The target is a cupin from Xanthomonas.

Target sequence: MSGAPRVLRARAFTGSRAWEALPVALLDGIGVRIHWTDQPYVWHVNDGQEVFVVLDGQVQMRWRVHGVEQAALLQAGDLFHAPEGTEHVAHPQGPARVLVVERDGSP

Starting antibody Fv, numbered sequentially along each chain: VH: QVQLQQWGAGLLKPSETLSLTCAVYGGSFRFYRWSWIRQPPGKGLEWIGEILENTFPDYNPSLKSRVTMSVDTSKNQFSLKVSSVTAADTAVYFCARARPKRHFLDVWGKGTTVTVSS VL: QSVLTQPPSASGTPGQRVSISCSGSSSNLLFYTVWWYQQLPGTAPKLLIFGDNKRPSGVPDRFSGSKSGTSASLAISGLRSEDEADYYCAAHDFILNATVFGTGTKVTVL

Backbone model:
Amino acid sequence: MSGAPRVLRARAFTGSRAWEALPVALLDGIGVRIHWTDQPYVWHVNDGQEVFVVLDGQVQMRWRVHGVEQAALLQAGDLFHAPEGTEHVAHPQGPARVLVVERDGSP
Amino acid sequence: QVQLQQWGAGLLKPSETLSLTCAVYGGSFRFYRWSWIRQPPGKGLEWIGEILENTFPDYNPSLKSRVTMSVDTSKNQFSLKVSSVTAADTAVYFCARARPKRHFLDVWGKGTTVTVSS
Amino acid sequence: QSVLTQPPSASGTPGQRVSISCSGSSSNLLFYTVWWYQQLPGTAPKLLIFGDNKRPSGVPDRFSGSKSGTSASLAISGLRSEDEADYYCAAHDFILNATVFGTGTKVTVL
Repeated sequence: MSGAPRVLRARAFTGSRAWEALPVALLDGIGVRIHWTDQPYVWHVNDGQEVFVVLDGQVQMRWRVHGVEQAALLQAGDLFHAPEGTEHVAHPQGPARVLVVERDGSP
Repeated sequence: QVQLQQWGAGLLKPSETLSLTCAVYGGSFRFYRWSWIRQPPGKGLEWIGEILENTFPDYNPSLKSRVTMSVDTSKNQFSLKVSSVTAADTAVYFCARARPKRHFLDVWGKGTTVTVSS
Repeated sequence: QSVLTQPPSASGTPGQRVSISCSGSSSNLLFYTVWWYQQLPGTAPKLLIFGDNKRPSGVPDRFSGSKSGTSASLAISGLRSEDEADYYCAAHDFILNATVFGTGTKVTVL
């Protein structure tokens, strides 16, 4: 079953807790995961690259450049690319589903 | 060089609450998950849980009803409580550091032996 | 039942290659990388492999890892007496929302 093609309906995924993940694939060490959330995450610093895609709902992304906080409201279809070392935090505006693409198992 | 030092009571009677503390030295406390793992005598490793600040605890489903973890950022410490202990809770308990999104445990404490008398 | 299954033991003579299997499922190894830990007698586990096949600084290159589907393997080439230890695979399990450890393999150097 793991090798068969499948359709994942992101709008139908509701987690039992904020930021619950539904894995989509592991592509040569790159994890592709859908997250459901209705609560902010925490400020954190990436130790690798991340692509963050809003699939459903809205997310205010906050990040810092040379210590100065930036923000952008991401609608469904919008993406945020975080290079290594980006300090950032996501604030969903109500329930949201996002796709997170990043390397699994980096130090 | 990050180091974890742990302590707590080593001998308990049934029904008491196990309480352990782990302190973090030589590195950042923020931006990591903090974990507890146990190993009964002669047996394998069992993950108890981990916590990211006081906001996102995750607990082993088999222990969830009896486990509480907490963080004290002012002291760079995190703690484990296990209520209503029995002989089955006898083990060496380890604290460990995990990456916030990747979960692997890269730094471990030396362990605390906890014995629950019969 | 253990979520990740390993053989209980493995052995070899100095200089030989020993391999340890780790069998998981679609709720863990299919979608998440495997980690390996070495536990010397009387000590805490130490991270040996992460990201399926990557070594932390300080781990000799005679330790190597691989994963295919829901099965993973740790190999120790050039076996030495100091490699006598218990070895555990580990991974995230998304159904349990937990870290799971393998059943453990005791490696004996003959």

All structures and effects described here come from computation, and none has been measured in an experiment.

What happens with heavy R99->Y and light G51->E? Heavy R99, in CDR-H3, forms a salt bridge with target D47 and rests against P107, while light G51 only grazes target D104 and G105.

The predicted effect is negative, so the starting design remains the parent sequence, the one that edits build on. Light E51 gains a salt bridge to target R103, but heavy Y99 touches D47 without pairing with its charge. That loss may outweigh the gain.

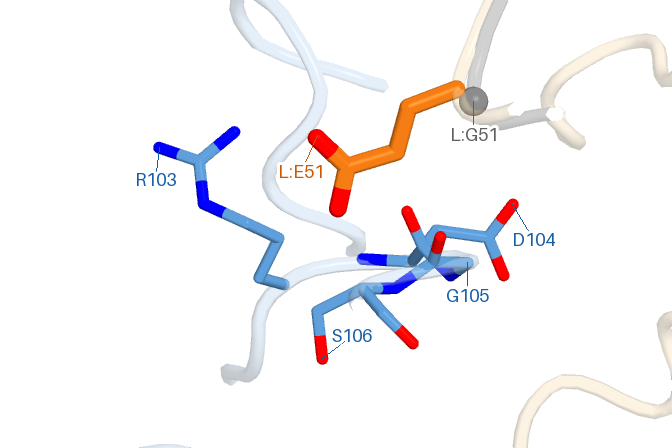
Light G51->E near target R103 to S106, with the old side chain gray, the new one orange and the target blue. Each close-up shows one of several predicted models, with close polar atoms joined by dashes; the description keeps to bonds found in a majority of the models.

What does heavy D106->G do? This CDR-H3 aspartate has no lasting contact with the target.

The edit is predicted to be helpful and joins the parent sequence. The glycine makes no steady contact either, but heavy P100 now meets target H44, and heavy R102 forms a salt bridge with target E102. Removing the acid may let the loop settle better against an acidic surface.

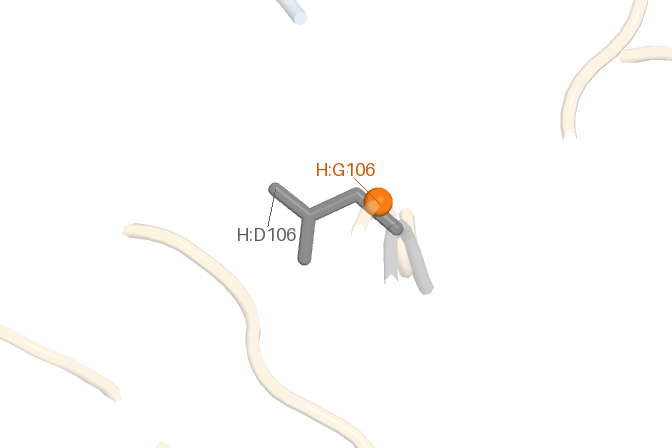
Heavy D106->G, with no target residue near enough to draw.

How do light F31->E, Y32->K and F94->W fare together? The original rings all lie against target P23. Light F31 also covers target V24 and A25, and light Y32 hydrogen-bonds to target R33.

This variant ranks far worse and is dropped. It cannot be placed reliably on the target, so its contacts are unknown. Putting charges against a largely nonpolar patch is a plausible cause.

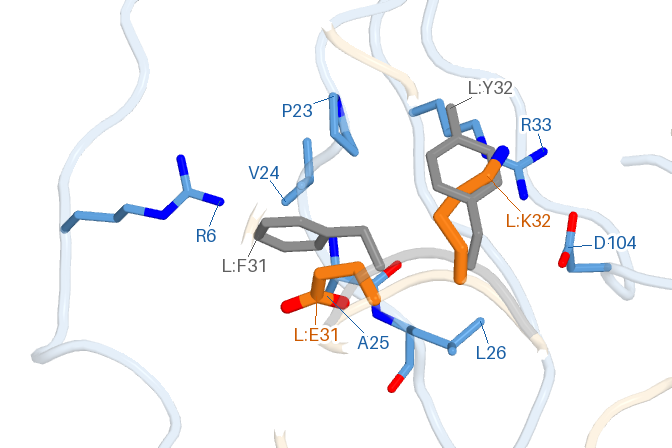
Light F31->E and Y32->K, overlaid on the parent's pose near target P23, V24, A25 and R33.

What about heavy F56->Y with light T33->A? Heavy F56, in CDR-H2, nestles against target W19, Y41 and V42. Light T33, in CDR-L1, touches target L26 and hydrogen-bonds to D104.

The pair comes out behind in the prediction. The tyrosine bonds to the backbone of target P40 but leaves Y41, and the alanine gives up the bonds to D104. Either loss could be responsible.

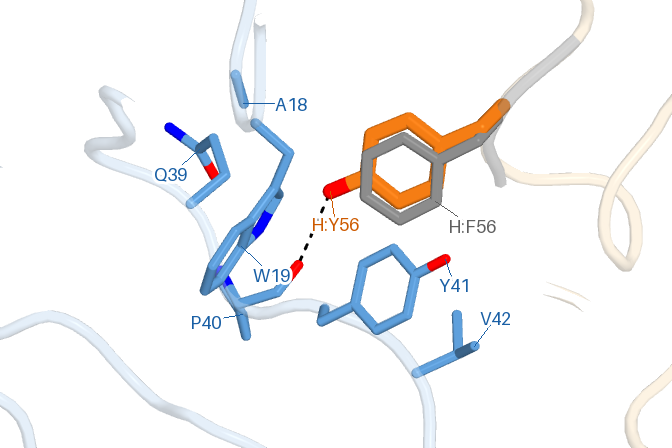
Heavy F56->Y beside target W19, P40, Y41 and V42.

Where do heavy F31->D, R99->K and K101->G lead? Heavy F31 lies along target W43, H44, V45 and E87. Heavy R99 pairs with target D47, and heavy K101 touches H44 while bridging to E50 and E102.

The combination is predicted to diminish binding. Heavy K99 preserves the arginine's contacts, so the likelier causes are the glycine, which loses the salt bridges, and the aspartate, which retains only target H44.

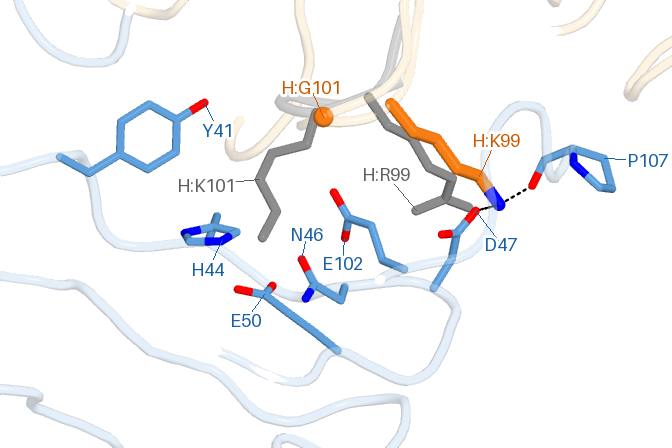
Heavy K101->G and R99->K near target H44, D47, E50 and E102.

How does the design respond to heavy F31->N and P100->V? Heavy F31, in CDR-H1, covers the stretch around target H44. Heavy P100 also touches H44, and its backbone bonds to target Y41.

This round ranks better, and both edits are kept. The valine maintains the proline's contacts, while the asparagine stays against target H44 and V45 and adds a hydrogen bond to the V45 backbone. That bond may help, as may freeing CDR-H3 from proline's constraint.

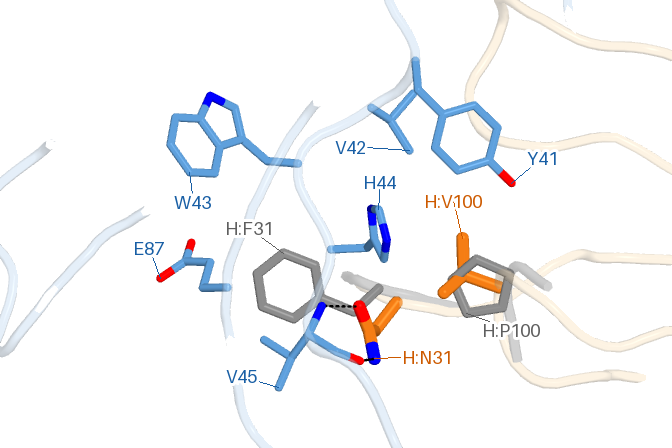
Heavy F31->N and P100->V beside target Y41, H44 and V45.

Does light F31->L change anything? The CDR-L1 ring currently touches target R6, P23, V24 and A25.

The edit is predicted to be harmless but brings no gain, so it is left out. Leucine still reaches target P23 and A25, suggesting that a smaller nonpolar group suffices.

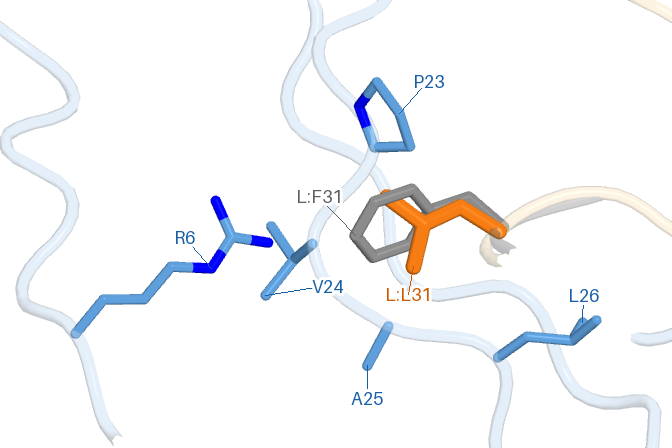
Light F31->L near target R6, P23, V24 and A25.

And light F31->Q, which puts a polar amide in place of that same ring?

The ranking is again about level, and phenylalanine stays. Glutamine holds on to target P23 alone, so the ring's other contacts probably contribute little.

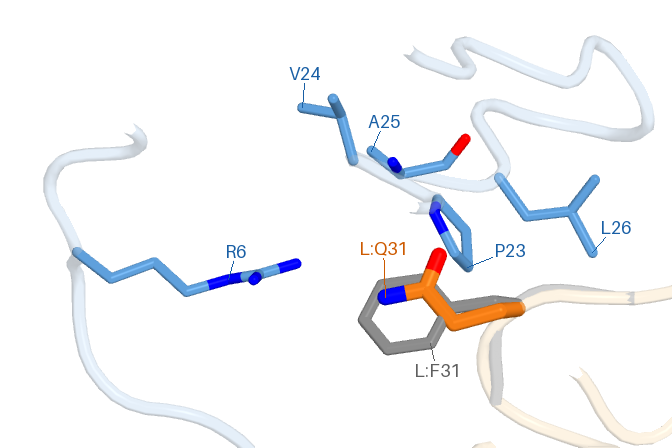
Light F31->Q near target R6, P23, V24 and A25.

What comes of heavy R97->W, heavy K101->Y and light T33->H? Heavy R97 just brushes target P107, heavy K101 pairs with target E50 and E102, and light T33 meets target L26 and D104.

The predicted effect is strongly negative, with no dependable pose to inspect. Tyrosine cannot replace the lysine's charge, and the bulky rings may crowd the interface, but no single edit can be blamed.

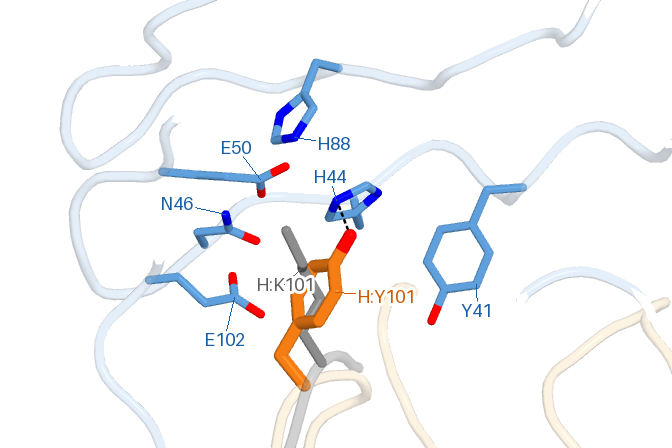
Heavy K101->Y with target H44, E50 and E102.

How about heavy R99->K with light F94->Y? The arginine engages target D47, S106 and P107, and the CDR-L3 phenylalanine leans on target P23.

The prediction hardly moves, and the parent sequence stands. The lysine stays against D47 and P107, though without the salt bridge in this model, and the tyrosine still covers P23. Both seem close enough in chemistry to substitute.

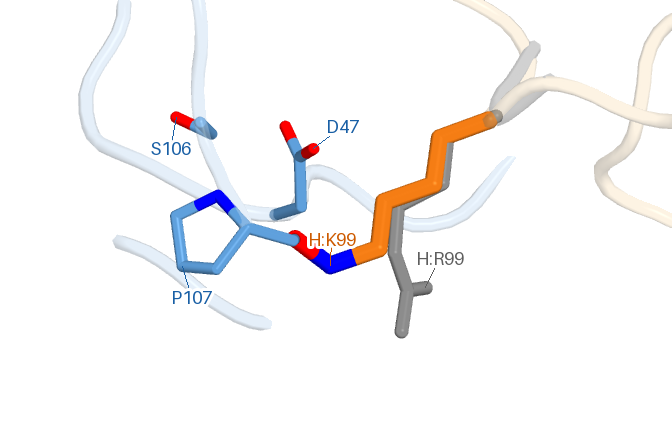
Heavy R99->K beside target D47, S106 and P107.

What is the effect of heavy V100->T? The valine touches target H44 and bonds to Y41 through its backbone.

The predicted effect is neutral, so valine remains. Threonine has a similar shape and preserves both interactions, which probably explains the tie. Its extra packing against Y41 brings no evident benefit.

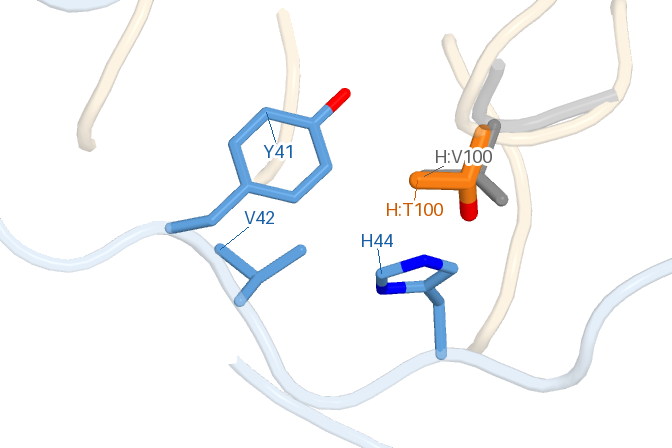
Heavy V100->T near target Y41, V42 and H44.

What if heavy N31->I is paired with light F94->Q? The asparagine bonds to the backbone of target V45, and the phenylalanine sits on target P23.

The variant comes out far behind in the prediction. Isoleucine touches only target W43. Glutamine keeps P23 and bonds to the A21 backbone, while light N97 loses its bond to target R17. The missing hydrogen bonds and the missing ring are all possible causes.

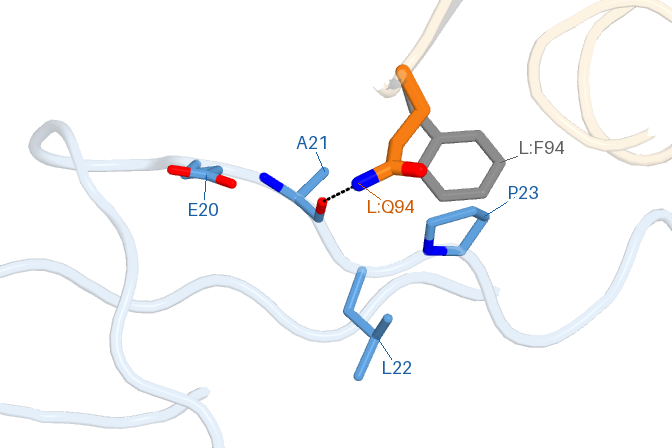
Light F94->Q beside target E20 to P23.

How do heavy F104->V, light H92->Y and light F94->Y play out? Heavy F104 presses against target D104, S106 and P107, light H92 has no stable partner on the target, and light F94 touches target P23.

Together they are predicted to boost binding, and all enter the parent sequence. The valine fits against target G105 and P107, light Y92 hydrogen-bonds to target R17, and light Y94 keeps P23. Light T33 also regains a backbone bond to target D104. A smaller residue at heavy 104 may give the target's tail room to settle, though the edits are not tested separately.

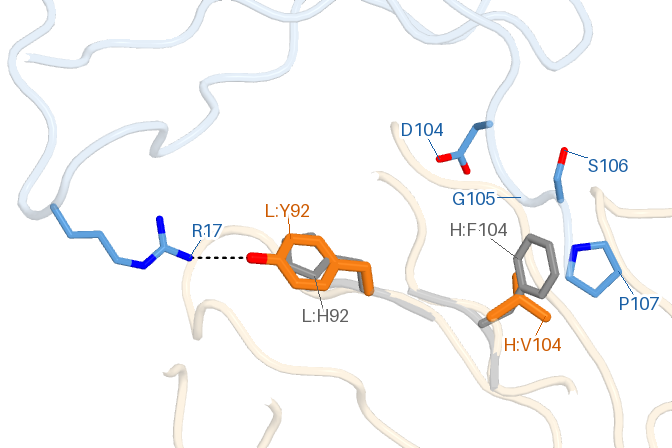
Heavy F104->V and light H92->Y with target R17 and D104 to P107.

What follows from heavy R99->K, heavy R102->K and light L30->E? Both arginines pair with target D47, and heavy R102 also reaches target E102, R103 and S106. Light L30 merely skims target S2 and L26.

The set is predicted to be harmless, with no advantage to carry forward. Both lysines pair with D47, although the bridge from heavy 102 to target E102 goes, and the glutamate stays peripheral. Positive charge seems to matter more here than arginine's shape.

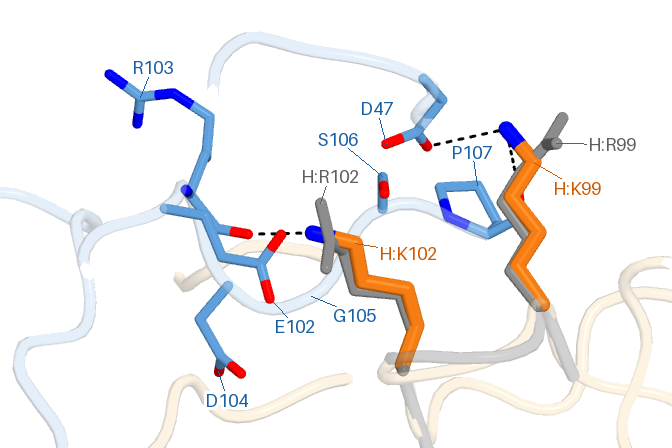
Heavy R102->K and R99->K near target D47, E102, R103 and P107.

Do heavy R30->S, light L30->E and light Y92->Q shift the balance? Heavy R30 makes glancing contact with target W43, as light L30 does with S2 and L26. Light Y92 bonds to target R17.

This round ranks about even, leaving the parent sequence unchanged. None of the new side chains engages the target firmly, which suggests that the bond from light Y92 is dispensable.

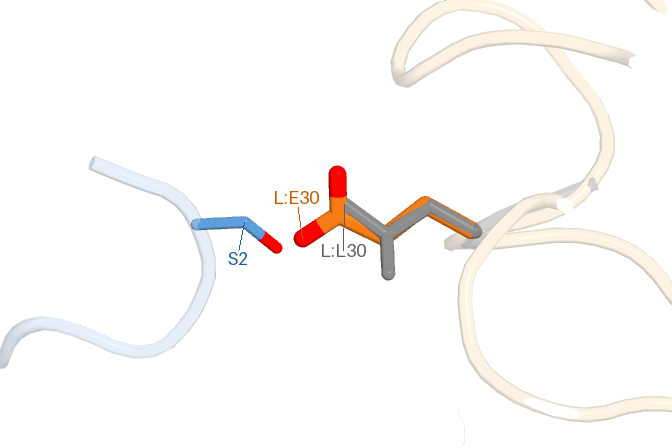
Light L30->E near target S2.

What does heavy T55->R bring? This CDR-H2 threonine has no persistent target contact in the parent sequence.

Predicted binding is essentially unchanged, and the edit is not adopted. The arginine hydrogen-bonds to the backbone of target P40 and Y41, and the contacts do not explain why this yields no gain.

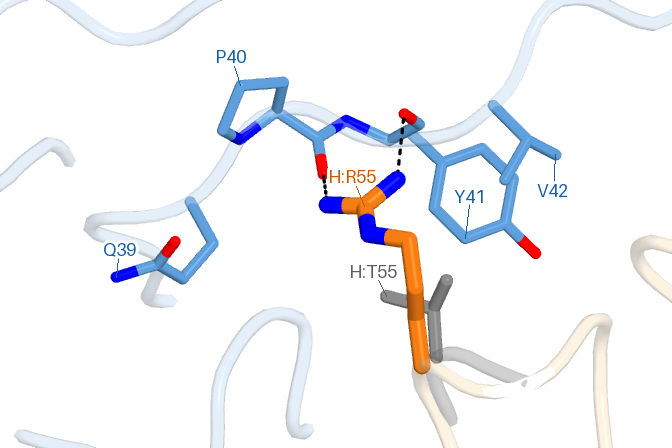
Heavy T55->R beside target Q39 to V42.

The best design overall carries heavy F31->N, P100->V, F104->V and D106->G, plus light H92->Y and F94->Y. It ranks far better than the start, with a confidently predicted interface.

Final sequence: VH: QVQLQQWGAGLLKPSETLSLTCAVYGGSFRNYRWSWIRQPPGKGLEWIGEILENTFPDYNPSLKSRVTMSVDTSKNQFSLKVSSVTAADTAVYFCARARVKRHVLGVWGKGTTVTVSS VL: QSVLTQPPSASGTPGQRVSISCSGSSSNLLFYTVWWYQQLPGTAPKLLIFGDNKRPSGVPDRFSGSKSGTSASLAISGLRSEDEADYYCAAYDYILNATVFGTGTKVTVL

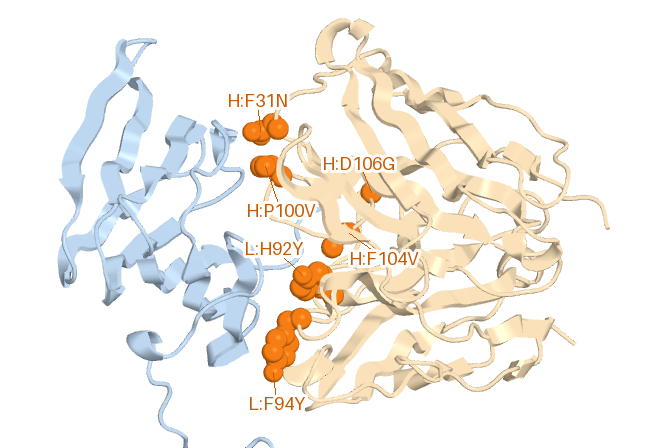
The final complex, with the target pale blue, the binder pale orange and side chains that differ from the start as orange spheres.

Against this target, the predictions favor a positively charged CDR-H3, with heavy 99, 101 and 102 facing target D47, E50 and E102. Lysine suits heavy 101, and either lysine or arginine serves at the other two. Glycine is preferred to aspartate at heavy 106, the only gain traced to a single edit. Valines at heavy 100 and 104 belong to favorable combinations, as does an asparagine at heavy 31 that bonds to the target's backbone.

Around that loop, the favored designs keep heavy F56 against target W19, Y41 and V42, aromatic rings at light 32 and 94 against target P23, and the small, hydrogen-bonding light T33 at target D104. Light 31 accepts leucine or glutamine. The changes to avoid, all inferred from combined edits, are removing the positive charges of CDR-H3, placing charges at light 31 and 32, and giving up the hydrogen bonds of heavy N31 or light T33.